User: The target is a ribosomal protein eL8/eL30/eS12/Gadd45 domain-containing protein.

Target sequence: MSDLNKLIKAKVKEGKVIMGYGEVLKLLKTQKLKKVVYANNLPADKIKMIEHNSKISKTDIEEYQGNGMDLGLVCGKPFSVGVIAIKGSEK

Starting minibinder: DEEEEIDYSDEKTSRKFKAFMRENNLEALYLDADDADEEERQEFYKNIVKAFKEWLEEQEKKQQ

Here is the predicted structure of the unmutated complex.
């Protein structure tokens, strides 16, 4: 199990994961997040938008090594998730 | 029908789900659900979960 997977699973159980491109983008415009993770099949224009807003909010961003199905599954969901945000301060 | 919640984050469960999706040629349709409105997403979720639960029961019977 990768370190990123462990982090996501733990934060999902803590209720600190926001799922969905639109919701994540909305949060990035108003606050700094611990980390944003996006699926490797996210369209390039959405990646650019998330990257842009993450840079402005000084939020860490990382590409998930898997597609939207893989990201959804690690979040405990049987549907595609293109982008997630992890809330909270970095420890 | 909804007796158990499936832990999709469990690695063995997630591998079974991926096999289920590939075996039934659902992967292309699955990606479209991420861009659907909430009503379409919930309907997709209900249908896929039900089908997956039925598939899991079939797999368990084959192990007997």
């Amino acid at each position: 199990m990768s370190d990123l997977n462990k982090l996501i699973k733990a934060k999902v159980k803590e209720g600190k994961v926001i799922m969905g491109y639109g919701e994540v983008l909305k949060l990035l415009k108003t606050q700094k997040l611990k980390k944003v993770v996006y699926a490797n099949n996210l369209p390039a224009d959405k990646i650019k938008m998330i990257e842009h807003n993450s840079k402005i909010s000084k939020t860490d961003i990382e590409e998930y090594q898997g597609n939207g199905m893989d990201l959804g599954l690690v979040c405990g969901k049987p549907f595609s998730v293109g982008v997630i945000a992890i809330k909270g301060s970095e420890k | 029908d909804e007796e158990e919640e499936i832990d999709y984050s469990d690695e063995k469960t997630s591998r079974k789900f991926k096999a289920f999706m590939r075996e039934n040629n659902l992967e292309a349709l699955y990606l479209d659900a991420d861009d659907a409105d909430e009503e379409e997403r919930q309907e997709f979720y209900k249908n896929i979960v039900k089908a997956f639960k039925e598939w899991l029961e079939e797999q368990e019977k084959k192990q007997q």

Expert: Nothing here is measured; all structures and effects on binding are a model's predictions.

User: Imagine changing the binder by Tyr8→Met, Ser9→Tyr and Phe17→Tyr. Loop residue Tyr8 rests on target Leu73, Gly76, Lys77 and Pro78, Ser9 meets target Val74 and hydrogen-bonds with Lys9 and Leu73, and Phe17, in helix 1, covers target Met69, Leu73 and Pro78. How would affinity compare?

Expert: Predicted affinity is lower, so the starting design remains the template, the best so far. The mutant has no reliable placement on the target. All three changes disturb the grip around target Leu73, and any could be responsible.

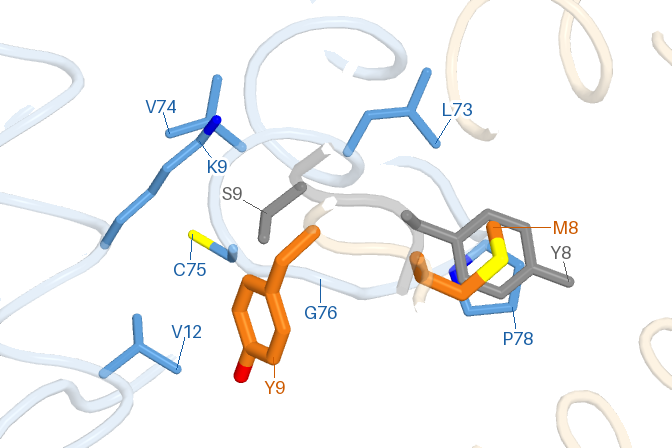
Ser9→Tyr and Tyr8→Met near target Lys9, Leu73 and Pro78, with old side chains gray, new ones orange and target residues blue. Dashes in these pictures mark polar contacts in a single prediction; the text counts only contacts that most of the models share.

User: Tell me whether Tyr8→Asn with Phe17→Tyr affects binding. Both original rings touch target Leu73 and Pro78.

Expert: It seems to: predicted binding weakens greatly, with no dependable pose. Asparagine offers little nonpolar surface, and the hydroxyl at 17 may be unwelcome against a greasy patch.

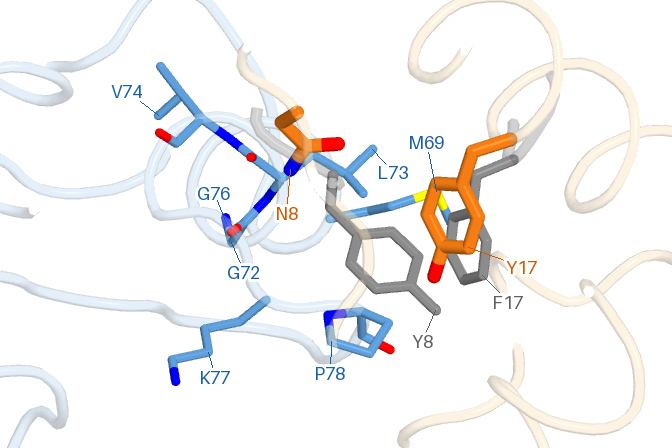
Tyr8→Asn and Phe17→Tyr overlaid on the earlier pose, beside target Met69, Leu73 and Pro78.

User: Does a mutant with Ser14→Gly, Phe17→Leu and Lys18→Gly bind less well? All three helix 1 residues touch target Leu73, and Lys18 forms a salt bridge with target Asp70.

Expert: Yes, far less well in the prediction, which finds no convincing pose. The ring and the positive charge both disappear, and the glycines may loosen the helix.

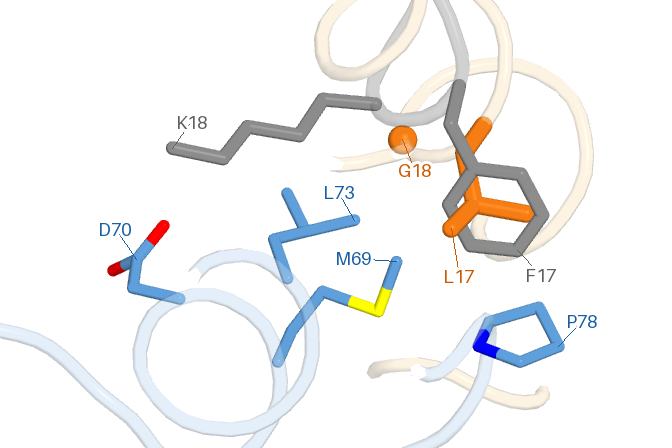
Phe17→Leu and Lys18→Gly beside target Met69, Asp70 and Leu73.

User: How would Lys18→Leu, Glu27→Asp and Tyr45→His compare? Lys18 pairs with target Asp70, loop residue Glu27 grazes target Met69, and Tyr45, in helix 2, lies on target Pro78 and Phe79.

Expert: Modelled affinity is lower and the placement uncertain. Leucine cannot form the salt bridge, a plausible cost, though the other changes may contribute.

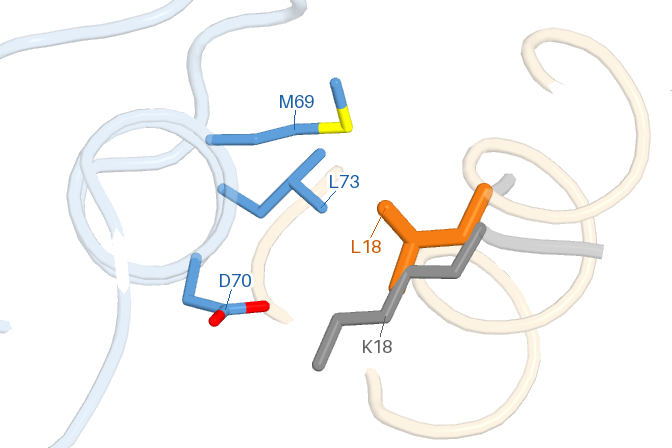
Lys18→Leu beside target Met69, Asp70 and Leu73.

User: Do Asp1→Ser, Glu5→Gly and Asp35→Glu affect binding? All sit in loops, and only Asp35 has a steady partner, a salt bridge to target Lys46.

Expert: They seem to: predicted binding improves, and this mutant becomes the template. None of the new residues holds a steady contact here, not even Glu35, so the contacts leave the gain unexplained.

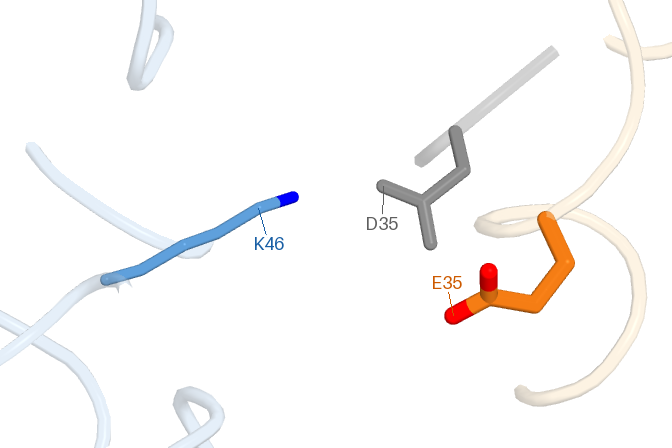
Asp35→Glu near target Lys46.

User: Does Leu31→Phe with Tyr45→Arg bind less well? Loop residue Leu31 brushes target Asn41, and Tyr45 now leans on target Phe79.

Expert: Yes, it is expected to bind less well. The pose shifts, with Phe31 grazing target Ser80 and Arg45 against Phe79. A charge may suit that nonpolar ring poorly, but the extra bulk at 31 could also matter.

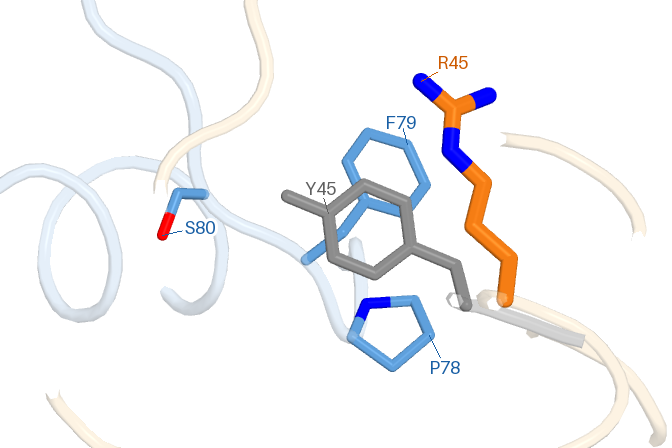
Tyr45→Arg beside target Pro78, Phe79 and Ser80.

User: Picture Tyr8→Arg, Lys18→Leu and Tyr45→Ile, replacing residues that meet target Leu73 and Pro78, Asp70 and Leu73, and Phe79, respectively. Where does affinity land?

Expert: Much lower, by prediction, and no pose is trustworthy. Giving up both the ring at 8 and the salt bridge at 18 probably undermines the hold around target Leu73.

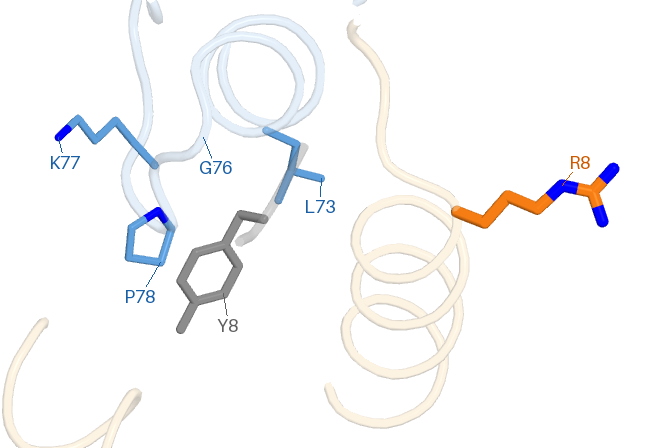
Tyr8→Arg overlaid on the earlier pose, beside target Leu73, Gly76, Lys77 and Pro78.

User: Tell me whether Leu31→Val, Asp34→Glu and Tyr45→Phe matter. Leu31 skims target Asn41, loop residue Asp34 hydrogen-bonds to target Ser80, and Tyr45 touches target Phe79.

Expert: They don't appear to: computed binding is about the same, and the template stays. Val31 has no steady contact, Glu34 keeps the Ser80 bond, and Phe45 covers Pro78 and Phe79. The tyrosine's hydroxyl looks dispensable.

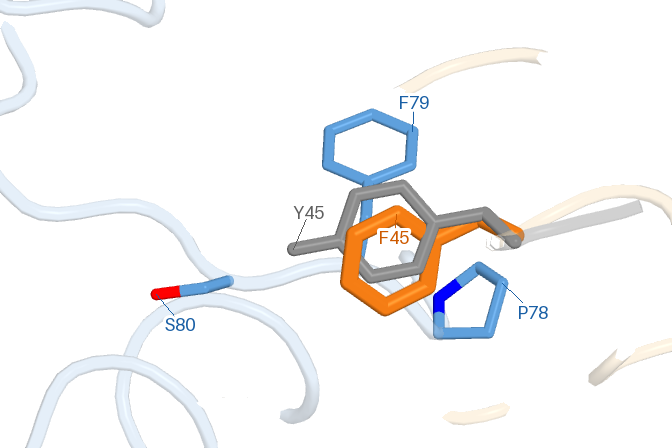
Tyr45→Phe beside target Pro78, Phe79 and Ser80.

User: Is binding weaker with Phe17→Leu, Asp34→Ser and Tyr45→Gln? Phe17 spans target Met69, Leu73 and Pro78, Asp34 bonds to Ser80, and Tyr45 meets Phe79.

Expert: Yes, it is predicted to be far weaker, without a settled pose. Leucine may be too small to span that patch, and glutamine brings a polar group toward Phe79.

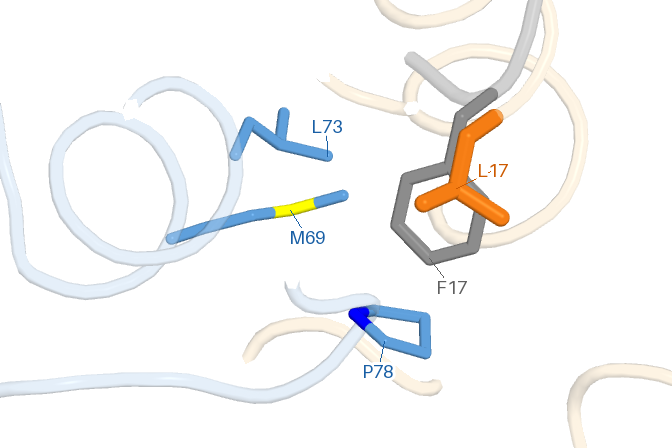
Phe17→Leu beside target Met69, Leu73 and Pro78.

User: Imagine Met21→Val and Tyr45→Ala. Met21, in helix 1, rests on target Met69, and Tyr45 on target Phe79. How would affinity compare?

Expert: Predicted affinity is higher, making this the template. Val21 still touches Met69, and Ala45 meets Pro78 and Phe79. The pose shifts: binder Lys18 reaches Met69, Ala33 reaches Phe79, and Leu31 forms a backbone hydrogen bond with Ser80. Binder Tyr8 loses Lys77, and Tyr30 loses its bond to Ser80. Smaller side chains may let the binder settle closer, though neither change earns the credit alone.

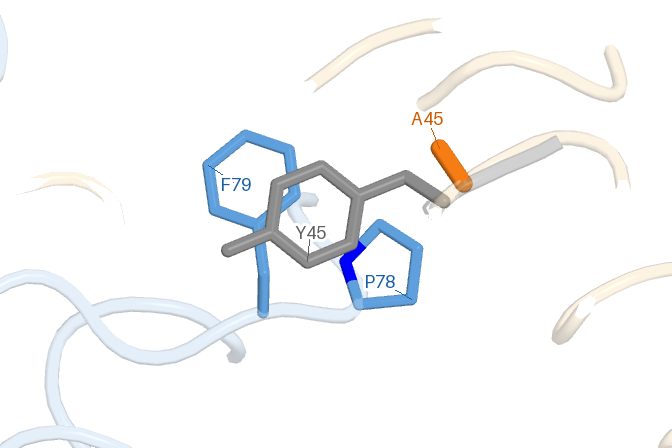
Tyr45→Ala beside target Pro78 and Phe79, with the old binder overlaid on the new pose.

User: Do Phe17→His and Asp32→Glu affect binding? Phe17 sits on target Met69, Leu73 and Pro78, while loop residue Asp32 hardly reaches target Ser80.

Expert: They seem to: modelled binding weakens sharply, and the pose becomes unreliable. Since Asp32 is peripheral, the likelier cause is histidine's smaller, polar ring on a hydrophobic patch.

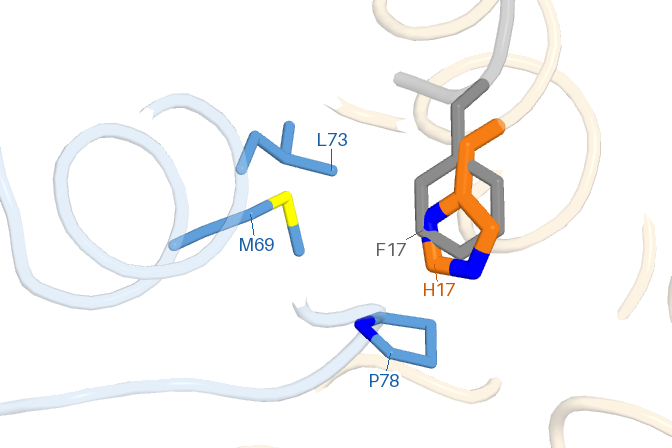
Phe17→His beside target Met69, Leu73 and Pro78.

User: Does the Ser14→Ala, Ile48→Met and Glu54→Ala mutant bind less well? Ser14 now just grazes target Leu73. In helix 2, Ile48 touches target Pro78 and Glu54 has no steady target contact.

Expert: No, it is predicted to bind better and becomes the template. The contacts stay much the same and don't explain the gain. Alanine may steady the helices, or flexible methionine may fit Pro78 more snugly.

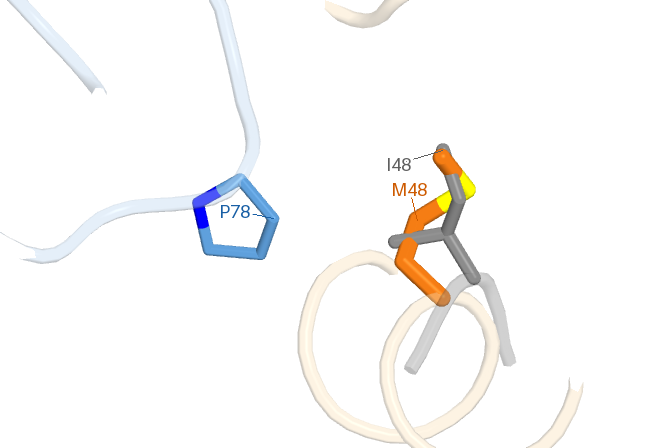
Ile48→Met beside target Pro78.

User: What affinity would Tyr30→Leu with Ala33→Val give? In the binder's loop, Tyr30 lies against target Met69, Pro78, Phe79 and Ser80, hydrogen-bonding to the backbone of Pro78 and Phe79. Ala33 touches target Phe79 and Val81 and shares a backbone bond with Ser80.

Expert: Lower than the template's, as modelled. Leu30 keeps only Met69 and Phe79. Val33 adds target Met19, and binder Asp34 gains target Gly20 and Gly22, but binder Phe17 leaves Met69, Leu31 leaves Phe79, and Arg41 loses its salt bridge with target Glu23. Leucine's inability to replace the tyrosine's hydrogen bonds is a likely cost.

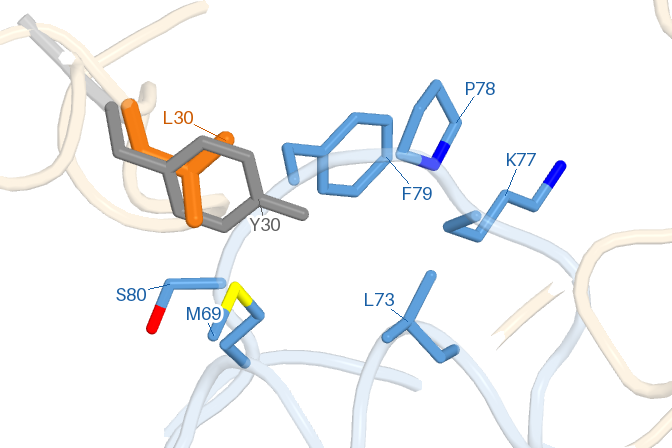
Tyr30→Leu beside target Met69, Pro78, Phe79 and Ser80.

User: Tell me whether Lys18→Leu, Ala33→Gly and Phe44→Ile affect binding. Lys18 touches target Met69 and Leu73 and pairs with Asp70. Ala33 and helix 2's Phe44 both meet target Phe79.

Expert: They seem to: predicted binding weakens greatly. Leu18 keeps the packing without the salt bridge, and Ile44 still meets Phe79. Gly33 loses steady contact, while binder Tyr30 loses Pro78 and its bond to Phe79. Glycine may leave this loop too floppy, compounding the lost charge pair.

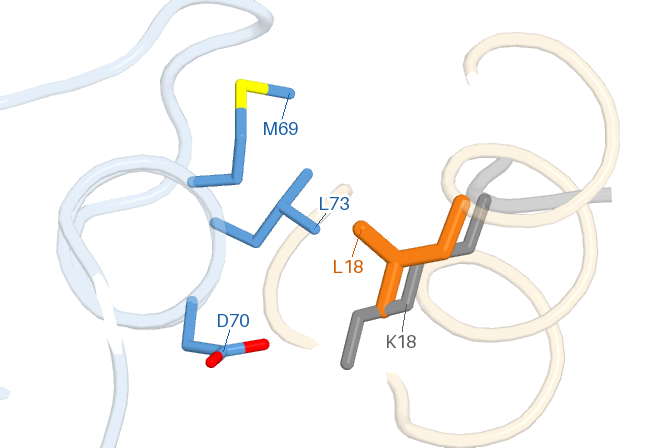
Lys18→Leu beside target Met69, Asp70 and Leu73.

User: Does Tyr30→Lys with Met48→Gln bind less well? Tyr30 bonds to the backbone of target Pro78 and Phe79, and Met48 rests on Pro78.

Expert: Yes, far less well, according to the model. Gln48 still touches Pro78, but Lys30 holds nothing steadily. Binder Leu31 loses its bond to Ser80, although Asp34 picks up target Gly20. A flexible, charged chain is probably a poor substitute for a ring that both packs and hydrogen-bonds.

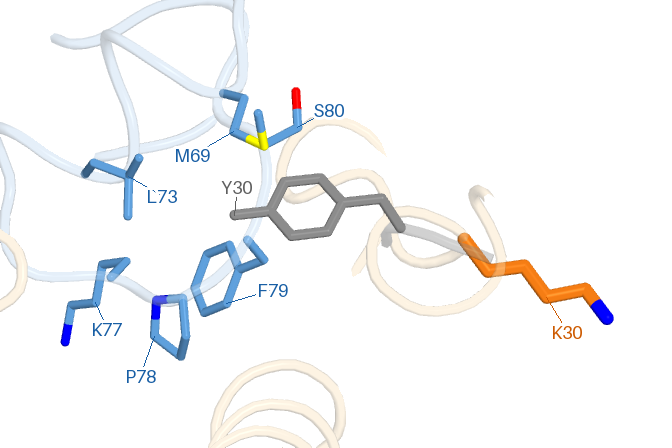
Tyr30→Lys beside target Met69, Pro78, Phe79 and Ser80.

User: Imagine Tyr30→Leu and Ala33→Val, both at target Phe79, together with Glu40→Asp, a helix 2 position with no steady target contact. How would affinity compare?

Expert: Expected affinity is lower than the template's. Asp40 finds no partner, Leu30 again lacks the hydrogen bonds, and binder Arg41 again loses target Glu23. The shared pair of changes is the probable cause.

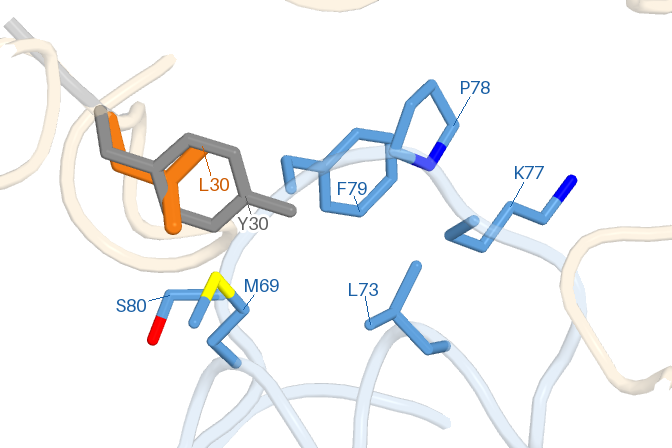
Tyr30→Leu beside target Met69, Pro78, Phe79 and Ser80.

User: Does Tyr30→Leu and Ala33→Val plus Lys46→Arg affect binding? The binder's own Lys46, in helix 2, has no steady target contact.

Expert: It seems to: computed binding weakens, and the template stays. Arg46 gains no contact, and the losses around binder Leu30 and Arg41 recur. That again implicates the shared pair, without separating leucine's effect from valine's.

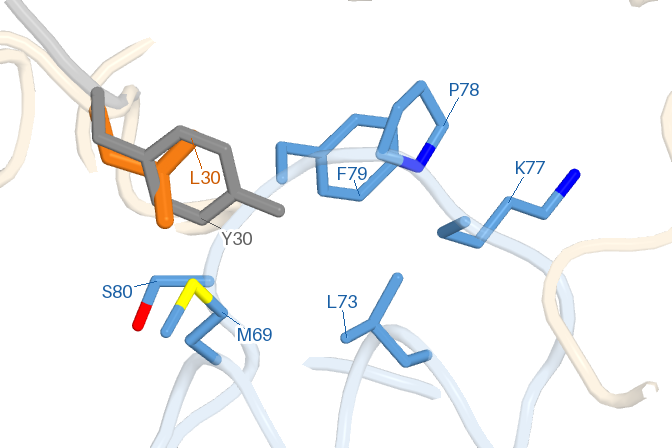
Tyr30→Leu beside target Met69, Pro78, Phe79 and Ser80.

User: Which design is best overall?

Expert: The template carrying Asp1→Ser, Glu5→Gly, Ser14→Ala, Met21→Val, Asp35→Glu, Tyr45→Ala, Ile48→Met and Glu54→Ala. It is predicted to bind far better than the start, with a confidently modelled interface.

Its sequence: SEEEGIDYSDEKTARKFKAFVRENNLEALYLDADEADEEERQEFAKNMVKAFKAWLEEQEKKQQ

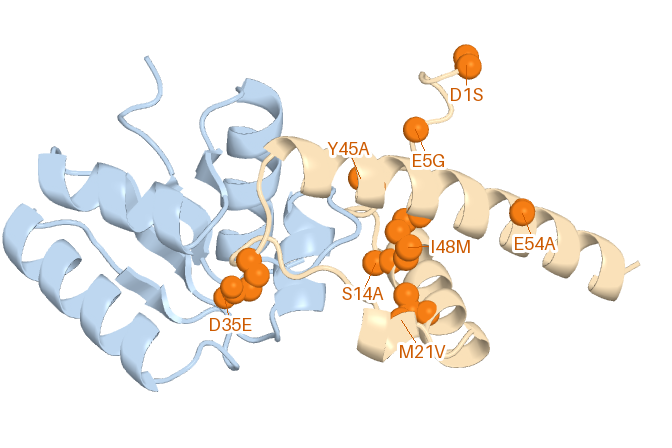
The final complex, with the target pale blue, the binder pale orange and side chains that differ from the start as orange spheres.

User: What does this target want from a binder?

Expert: The predictions favor nonpolar cover over target Met69, Leu73, Pro78 and Phe79, with hydrogen bonds to the neighboring backbone. On the binder, that means Tyr8 and Phe17 over Leu73 and Pro78, Lys18 paired with Asp70, and Tyr30 both packing and bonding along Pro78 and Phe79. Every mutant replacing one of these fares worse, though always with other changes present.

Around them, the favored design has compact nonpolar residues at 21, 33 and 45, Phe44 on Phe79 and Met48 on Pro78. Its backbone bonds to target Lys9 and Leu73 through Ser9, and to Ser80 through Leu31 and Ala33. Binder Arg41 pairs with target Glu23, and Glu35, in this final model, with target Lys46.

The predictions argue against polar or charged replacements on the nonpolar patch, glycine at interface positions, and trading a hydrogen bond or salt bridge for hydrophobic contact alone.